Engineer: The target is a peptidase family M48 protein from Bryocella elongata, possibly just one domain of it: MMDRLTTPDFIDALCVHEAAHVIYNERRGPCFYNVLKTRITCDSQTGIWGGQFGAIEQHEPFCWDGNHSTFEHWLMGDAQAGAAGSVAAQRLYPALDDHGEEGDRRKFLALCEQLKEHPYAPRVHVDMFWAVAKDIVRRQLDSEPTLMQRIHEKAVELRPRLGF

The starting design is an 87-residue minibinder: MDTRDVKLIIKSMIEFLLDELDEAPDIDPDFAREAKRILYRILDIIESIDDDDDDEDFVIFDGLTAVELFEIAQRLADEIIEEARRR

The predicted pose of the binder on its target:
């Protein structure tokens, strides 16, 4: 599959993968995805800001609403946005051997390692956070049909921007 | 994050922790039994909350919000994972 010059399913799965990242970051709202953004990013052609993964990369004091004030809640949202790519791609293209999970998992682990140096030094069990994030994304995609539709529409939008 | 999303996260965390307890062959059986009892109790509380019902307000009524339940689950996770992987 990956050895063919072009494989429509692989390209479509890649677009769904990146679209799911975009949609899940949008769901987090502005305060959630502007903090500690050091991850490798999609370029601005995906509709995400800057040379980073679309978010303005500025560390700010957390400005959560009053009901979601813990650093761990922010980090769980980041894990969900990271896991969303491979989970959505696997849901739509289950026959592919690889949906790109390991790259995004490694980015999440690297973020958690960097965060150990911060004053908030969260107690984070990265394996649990990642497993829970994947499970949450799967359940949301199963239960929210408009979510999968939004991801699909974004993937169609992104396809020409990714050069396909 | 709304209450429905936090309930789902807590439920998924509890299920992960139950699996960790079951997969830890050298875990203290008294610890595992007590941890499971607490996890099932939290699971009962979460599942009793209706997204559209006054029961959700009752569970949160005394300042125990969905966020606070998540923090409790996090603290339990710290203890359980540390013990389950202590081999």
């Amino acid at each position: 599959m990956m050895d063919r010059l072009t494989t429509p399913d692989f390209i479509d799965a890649l677009c769904v993968h990146e679209a799911a990242h975009v949609i899940y970051n949008e769901r987090r709202g502005p305060c959630f995805y502007n903090v500690l953004k050091t991850r490798i990013t999609c370029d601005s052609q995906t509709g995400i800001w800057g040379g980073q993964f679309g978010a303005i990369e500025q560390h700010e004091p957390f400005c959560w609403d009053g009901n979601h004030s813990t650093f761990e809640h922010w980090l769980m949202g980041d894990a969900q946005a990271g896991a969303a790519g491979s989970v959505a791609a696997q849901r739509l293209y289950p026959a592919l051997d690889d949906h790109g999970e390991e790259g995004d998992r490694r980015k999440f682990l690297a973020l958690c390692e960097q965060l150990k140096e911060h004053p908030y030094a969260p107690r984070v069990h990265v394996d649990m956070f990642w497993a829970v994030a994947k499970d949450i994304v799967r359940r949301q995609l199963d239960s929210e049909p408009t979510l999968m539709q939004r991801i699909h529409e974004k993937a169609v939008e992104l396809r020409p921007r990714l050069g396909f | 994050m709304d209450t429905r999303d936090v309930k789902l996260i807590i439920k998924s965390m509890i299920e992960f922790l139950l699996d960790e307890l079951d997969e830890a062959p050298d875990i203290d059986p008294d610890f595992a039994r007590e941890a499971k009892r607490i996890l099932y109790r939290i699971l009962d509380i979460i599942e009793s909350i209706d997204d559209d019902d006054d029961d959700e307000d009752f569970v949160i009524f005394d300042g125990l919000t969905a966020v606070e339940l998540f923090e409790i689950a996090q603290r339990l996770a710290d203890e359980i994972i540390e013990e389950a992987r202590r081999r």

Analyst: All structures and outcomes here are computed predictions, and none is a laboratory measurement.

Engineer: The first round is F16Y, in the binder's first helix. Phe16 rests against the target's Met128 and Ala131. What does adding a hydroxyl do?

Analyst: The modelled interface is essentially unchanged, so the starting design remains the baseline. Tyr16 keeps the same partners, although the binder's Ser12 loses some packing against the target's Asp135. The ring probably does the work, and both residues supply one.

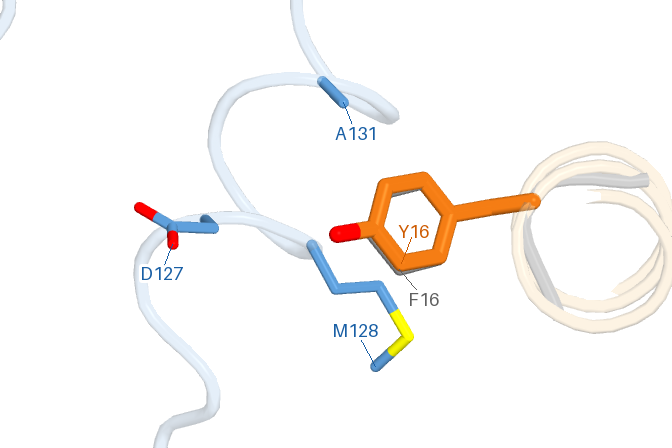
F16Y beside the target's Asp127, Met128 and Ala131, with the old side chain gray, the new one orange and target residues blue. Throughout, dashed lines are the polar contacts of just the one model drawn; the text follows the consensus of the predictions, so the two can differ.

Engineer: What about L17F with I81N? Leu17 in the first helix touches the target's Met128, while Ile81 in the third touches His125 and Met128.

Analyst: The modelled interface deteriorates, and the pair is dropped. The binder can't be placed reliably, so the new contacts are unknown. Phenylalanine might crowd the site, or polar asparagine might suit the methionine poorly, but this round can't separate them.

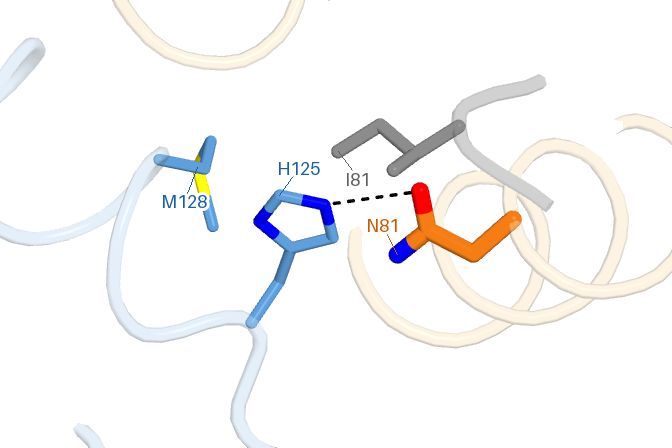
I81N with the target's His125 and Met128.

Engineer: Next is D78H, in the third helix. Asp78 lies against the target's Arg123, forms a salt bridge with it and hydrogen-bonds to His125.

Analyst: That makes little difference to the modelled interface, and Asp78 stays. His78 still leans on Arg123 but makes neither polar bond, which suggests those bonds are dispensable here.

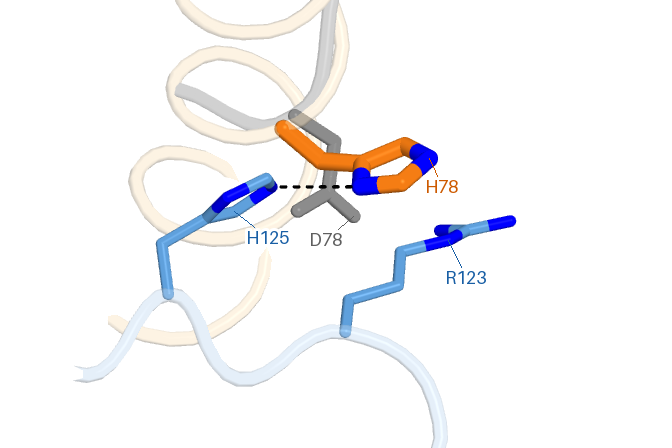
D78H with the target's Arg123 and His125.

Engineer: How does I81V fare, shortening the side chain that meets the target's His125 and Met128?

Analyst: It makes the modelled interface deteriorate, so we keep isoleucine. The pose is too uncertain to read contacts from. Valine is also hydrophobic and branched but has one carbon fewer, so it may fall short of that surface.

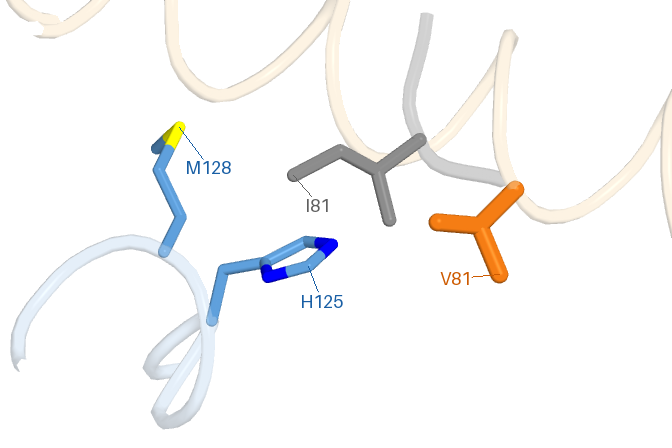
I81V with the target's His125 and Met128.

Engineer: Take S12A, in the first helix. Ser12 touches the target's Val132 and Asp135, and hydrogen-bonds to the aspartate.

Analyst: The modelled interface deteriorates, and serine stays. No dependable pose emerges, but alanine has no hydroxyl to offer Asp135, so losing that bond is a plausible cause.

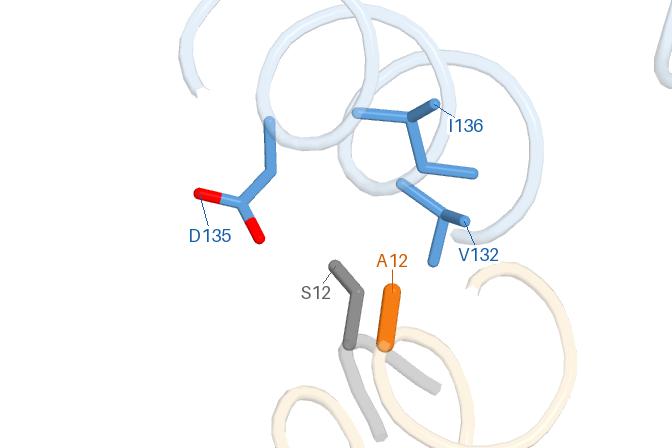
S12A with the target's Val132, Asp135 and Ile136.

Engineer: And R75K? Arg75, in the third helix, sits near another positive charge, the target's Arg123.

Analyst: The modelled interface comes out about level, and the baseline stands. The binder's placement is uncertain, which limits interpretation. Lysine is positive too, so any repulsion would presumably persist.

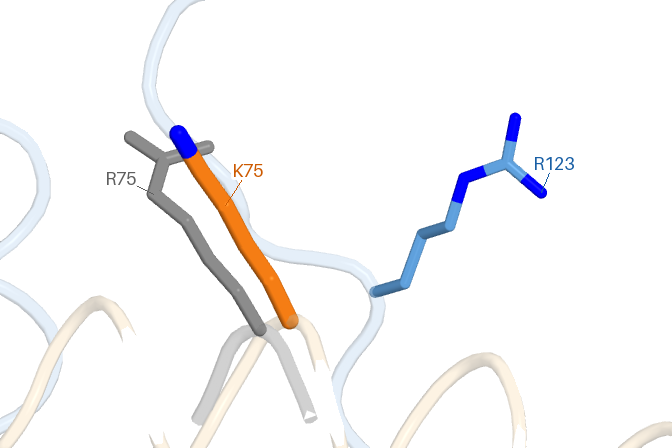
R75K with the target's Arg123.

Engineer: E82T changes a third-helix glutamate that has no consistent contact with the target. What happens?

Analyst: The modelled interface improves, and this becomes the baseline. Thr82 has no consistent contact either. Elsewhere, the binder's Glu20 comes near the target's Asp127, a pairing of like charges that should hardly help. The contacts don't explain this gain.

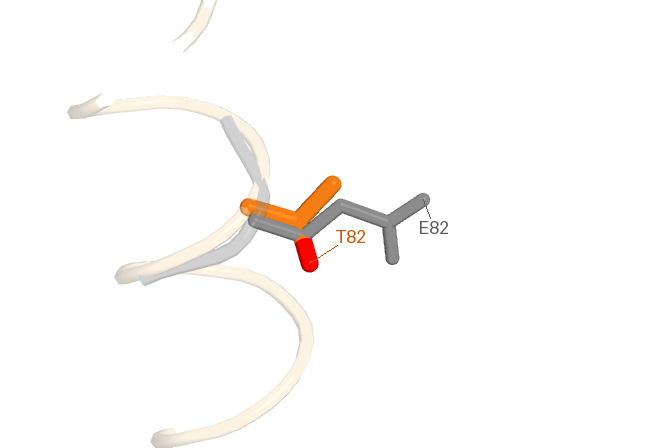
E82T, with no target residue close enough to be drawn.

Engineer: Then Q74F, in the same helix. Gln74 lies against the target's Glu72 and Phe129.

Analyst: Here the modelled interface improves greatly, and Phe74 joins Thr82 in the baseline. The ring keeps both partners and also reaches Met128. A large nonpolar side chain probably fills the space beside the target's methionine and phenylalanine better than a polar amide does.

Other binder residues adjust too. Leu8 reaches the target's Gln140 and Asp78 gains packing against Arg123, while Phe70 leaves Glu72 and Glu20 moves away from Asp127.

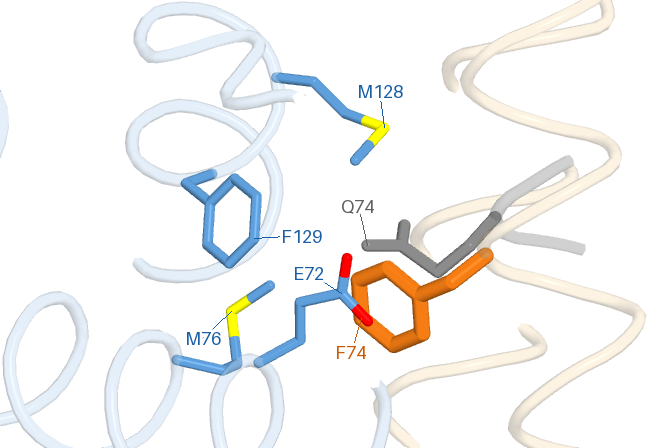
Q74F with the target's Glu72, Met76, Met128 and Phe129.

Engineer: What does M1A do? Met1 is in the loop at the start of the binder, touching the target's His73.

Analyst: With that mutation the modelled interface deteriorates, so Met1 is retained. Ala1 only grazes His73. Methionine's long, flexible side chain seems to provide reach that a methyl group can't.

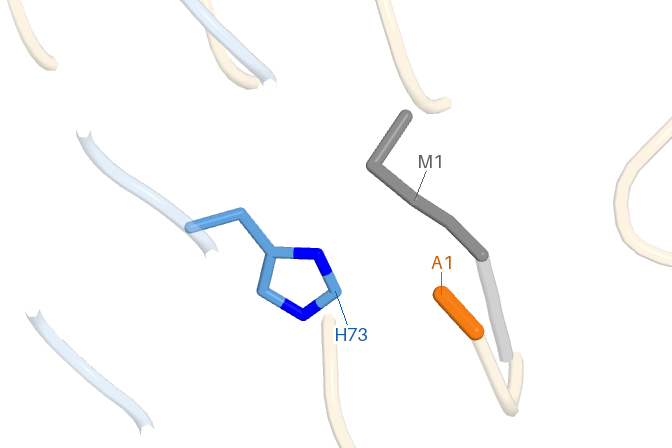
M1A with the target's His73.

Engineer: Consider I81Y, putting an aromatic ring where isoleucine meets the target's His125 and Met128.

Analyst: The modelled interface deteriorates sharply, and the mutation is discarded. Tyr81 keeps both partners, but the binder's Phe74 loses Met128, Asp78 loses its hydrogen bond to His125, and Arg85 loses its salt bridge with Asp127. New contacts form from Ser12, Phe16 and Asp78 to the target's Ile136, Val132 and Val124, respectively, without compensating. The bulky ring probably shifts how the binder sits.

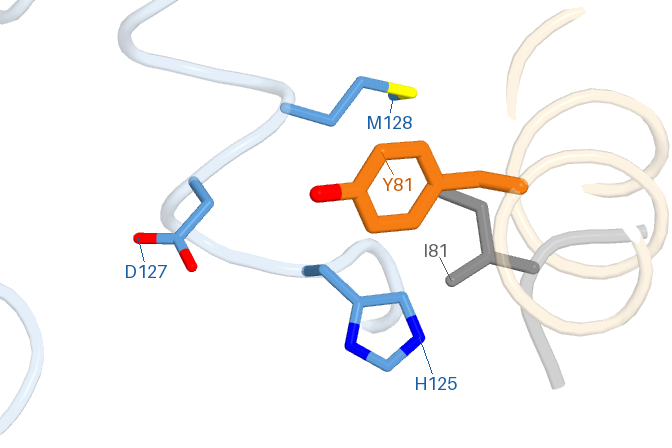
I81Y with the target's His125, Asp127 and Met128.

Engineer: S12A comes up again, now on the baseline containing Phe74 and Thr82. Ser12 still hydrogen-bonds to the target's Asp135.

Analyst: Once more the modelled interface deteriorates, and Ser12 stays. Ala12 merely brushes the target's Val132, Asp135, Ile136 and Arg139. The binder's Phe16 picks up Val132, while Met13 loses Met128. The same result on both backgrounds supports the idea that the hydroxyl helps anchor the first helix.

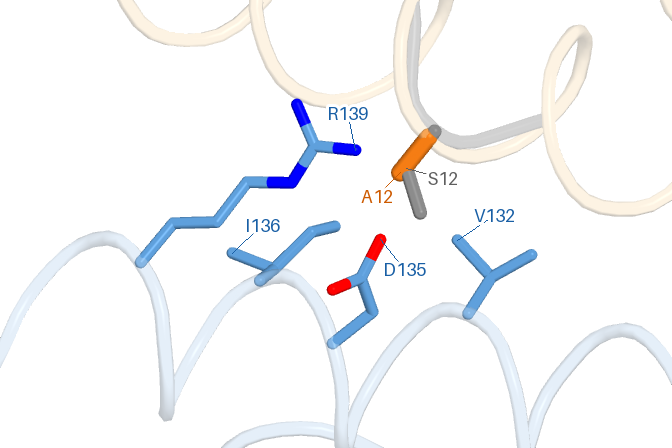
S12A with the target's Val132, Asp135, Ile136 and Arg139.

Engineer: How about D78H together with I81L? Asp78 has its salt bridge to the target's Arg123 and hydrogen bond to His125, and Ile81 touches His125 and Met128.

Analyst: The modelled interface holds roughly steady, and neither is adopted. His78 gives up the salt bridge but touches Arg123 and bonds to His125, and Leu81 keeps isoleucine's partners. The binder's Met13 and Phe74 lose Met128, with no evident net cost. Both replacements appear to be passable stand-ins.

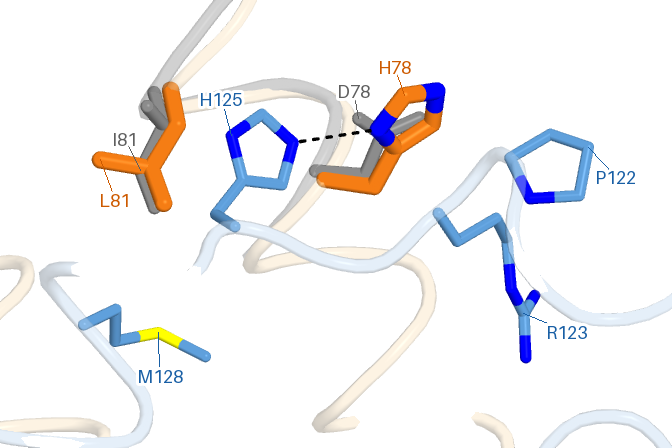
D78H and I81L with the target's Pro122, Arg123, His125 and Met128.

Engineer: And I81L alone, at that same contact with the target's His125 and Met128?

Analyst: There is no clear change in the modelled interface, so the baseline stands. Leu81 touches both residues, and the binder's Glu20 drifts toward the target's Asp127. Leucine matches isoleucine in size and hydrophobicity, whereas valine is smaller and tyrosine larger, so this site seems to select for volume.

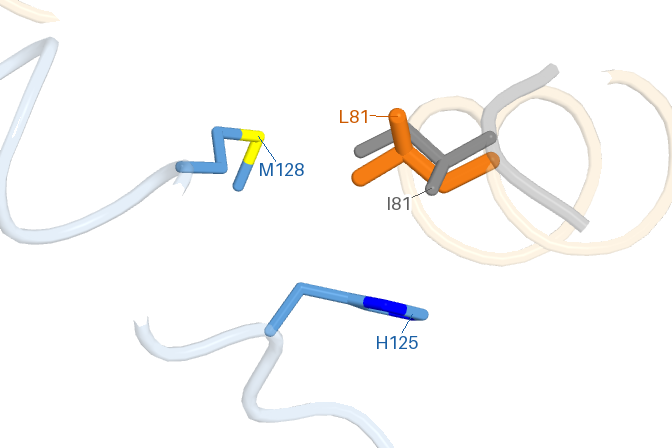
I81L with the target's His125 and Met128.

Engineer: Back in the first helix, there is L8Y. Leu8 rests against the target's Arg139 and Gln140.

Analyst: The modelled interface deteriorates badly, and leucine is kept. Tyr8 loses those contacts and makes only glancing contact with the target's Ile136. Leucine likely fits along the carbon stretches of those polar side chains in a way the longer, rigid ring can't.

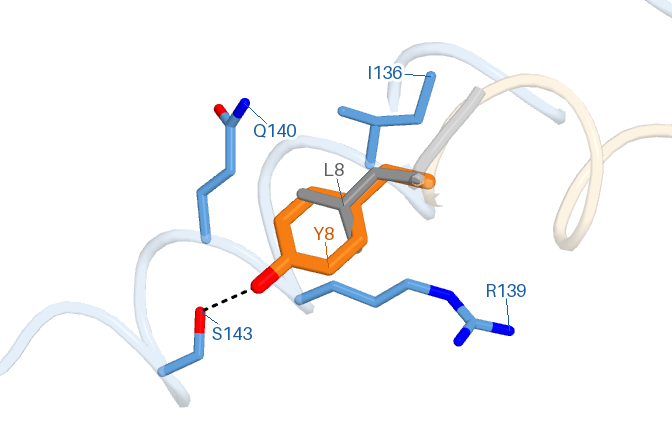
L8Y with the target's Ile136, Arg139, Gln140 and Ser143.

Engineer: This round pairs K11E with A66I. Lys11, in the first helix, is near the target's similarly charged Arg139. Ala66, in the third, makes no lasting contact with the target.

Analyst: Together they make the modelled interface improve, and both enter the baseline. Glu11 forms a salt bridge with Arg139, while Ile66 still has no lasting contact. Turning repulsion into attraction is an appealing explanation, but neither mutation appears alone, so the credit belongs to the pair.

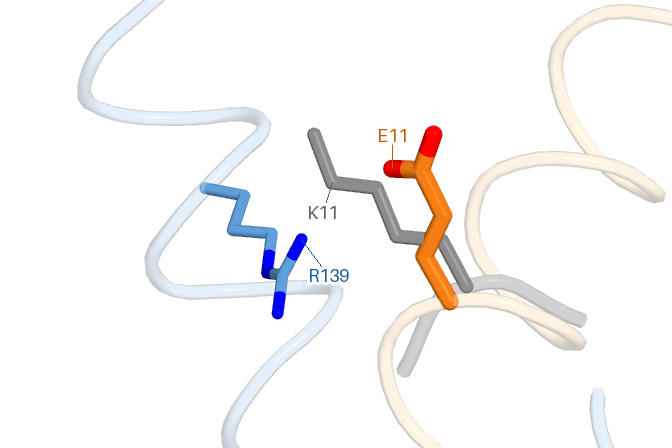
K11E with the target's Arg139.

Engineer: What of E71D with D78H, both in the third helix? Glu71 forms a salt bridge with the target's Arg123 but lies near its negative Glu72. Asp78 touches Arg123 and hydrogen-bonds to His125.

Analyst: The modelled interface is much the same, so neither is carried forward. The shorter Asp71 keeps the salt bridge, is no longer close to Glu72, and hydrogen-bonds to the target's Ser69. His78 preserves the aspartate's contacts. Those changes look favorable but bring no clear gain, suggesting this polar region tolerates several arrangements.

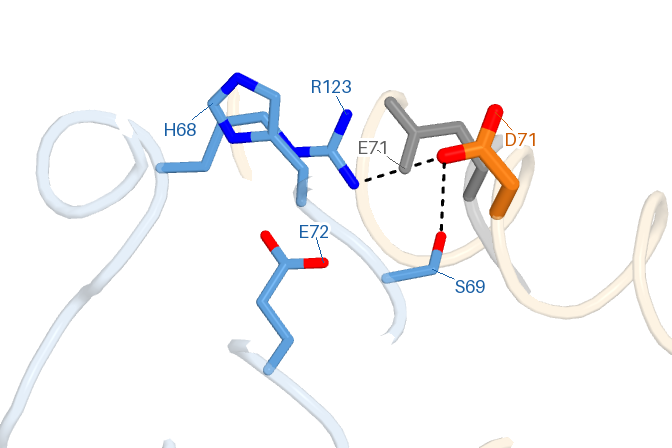
E71D with the target's His68, Ser69, Glu72 and Arg123.

Engineer: Now F16A, which removes the ring lying against the target's Met128 and Ala131.

Analyst: A large deterioration in the modelled interface follows, and Phe16 stays. The prediction no longer settles on a trustworthy pose. Since tyrosine is tolerated and alanine is not, the ring's broad surface is probably what matters.

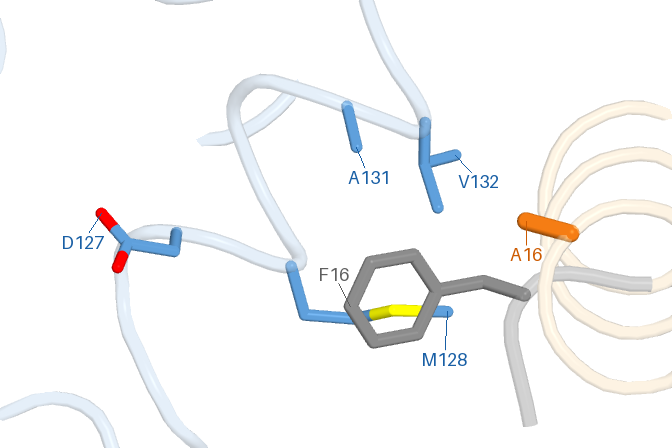
F16A with the target's Asp127, Met128, Ala131 and Val132.

Engineer: What does I81L do on the baseline with Glu11 and Ile66? Ile81 still touches the target's His125 and Met128.

Analyst: The modelled interface is again about the same, and isoleucine remains. Leu81 holds the same partners, consistent with size mattering more than branching.

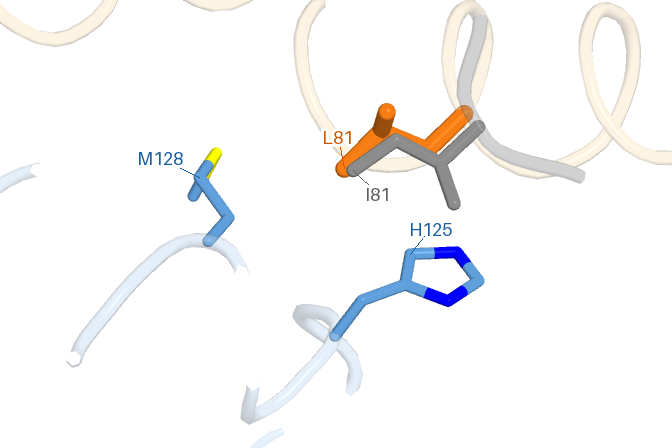
I81L with the target's His125 and Met128.

Engineer: Which design comes out best overall?

Analyst: The one carrying K11E, A66I, Q74F and E82T. Its modelled interface is confidently predicted and greatly improved over the start. Its sequence is: MDTRDVKLIIESMIEFLLDELDEAPDIDPDFAREAKRILYRILDIIESIDDDDDDEDFVIFDGLTIVELFEIAFRLADEIITEARRR

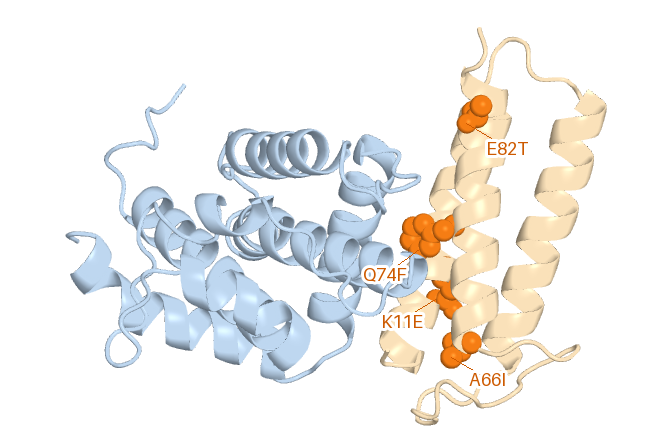
The whole final complex, with the target pale blue, the binder pale orange and side chains that differ from the start as orange spheres.

Engineer: So what does this target want from a binder?

Analyst: The predictions favor hydrophobic cover around the target's Met128: an aromatic ring at binder position 16, phenylalanine at 74 that also reaches Phe129, and isoleucine or leucine at 81. They also favor Ser12 bonding to the target's Asp135, Leu8 against Arg139 and Gln140, and Met1 reaching His73.

Glu11 opposite the target's Arg139 is favored, though only as a pair with Ile66, and Thr82 helps for reasons the contacts don't reveal. Near the target's Arg123, binder positions 71 and 78 appear forgiving. The predictions argue against alanine at 1, 12 or 16, tyrosine at 8, and either shrinking position 81 to valine or enlarging it to tyrosine.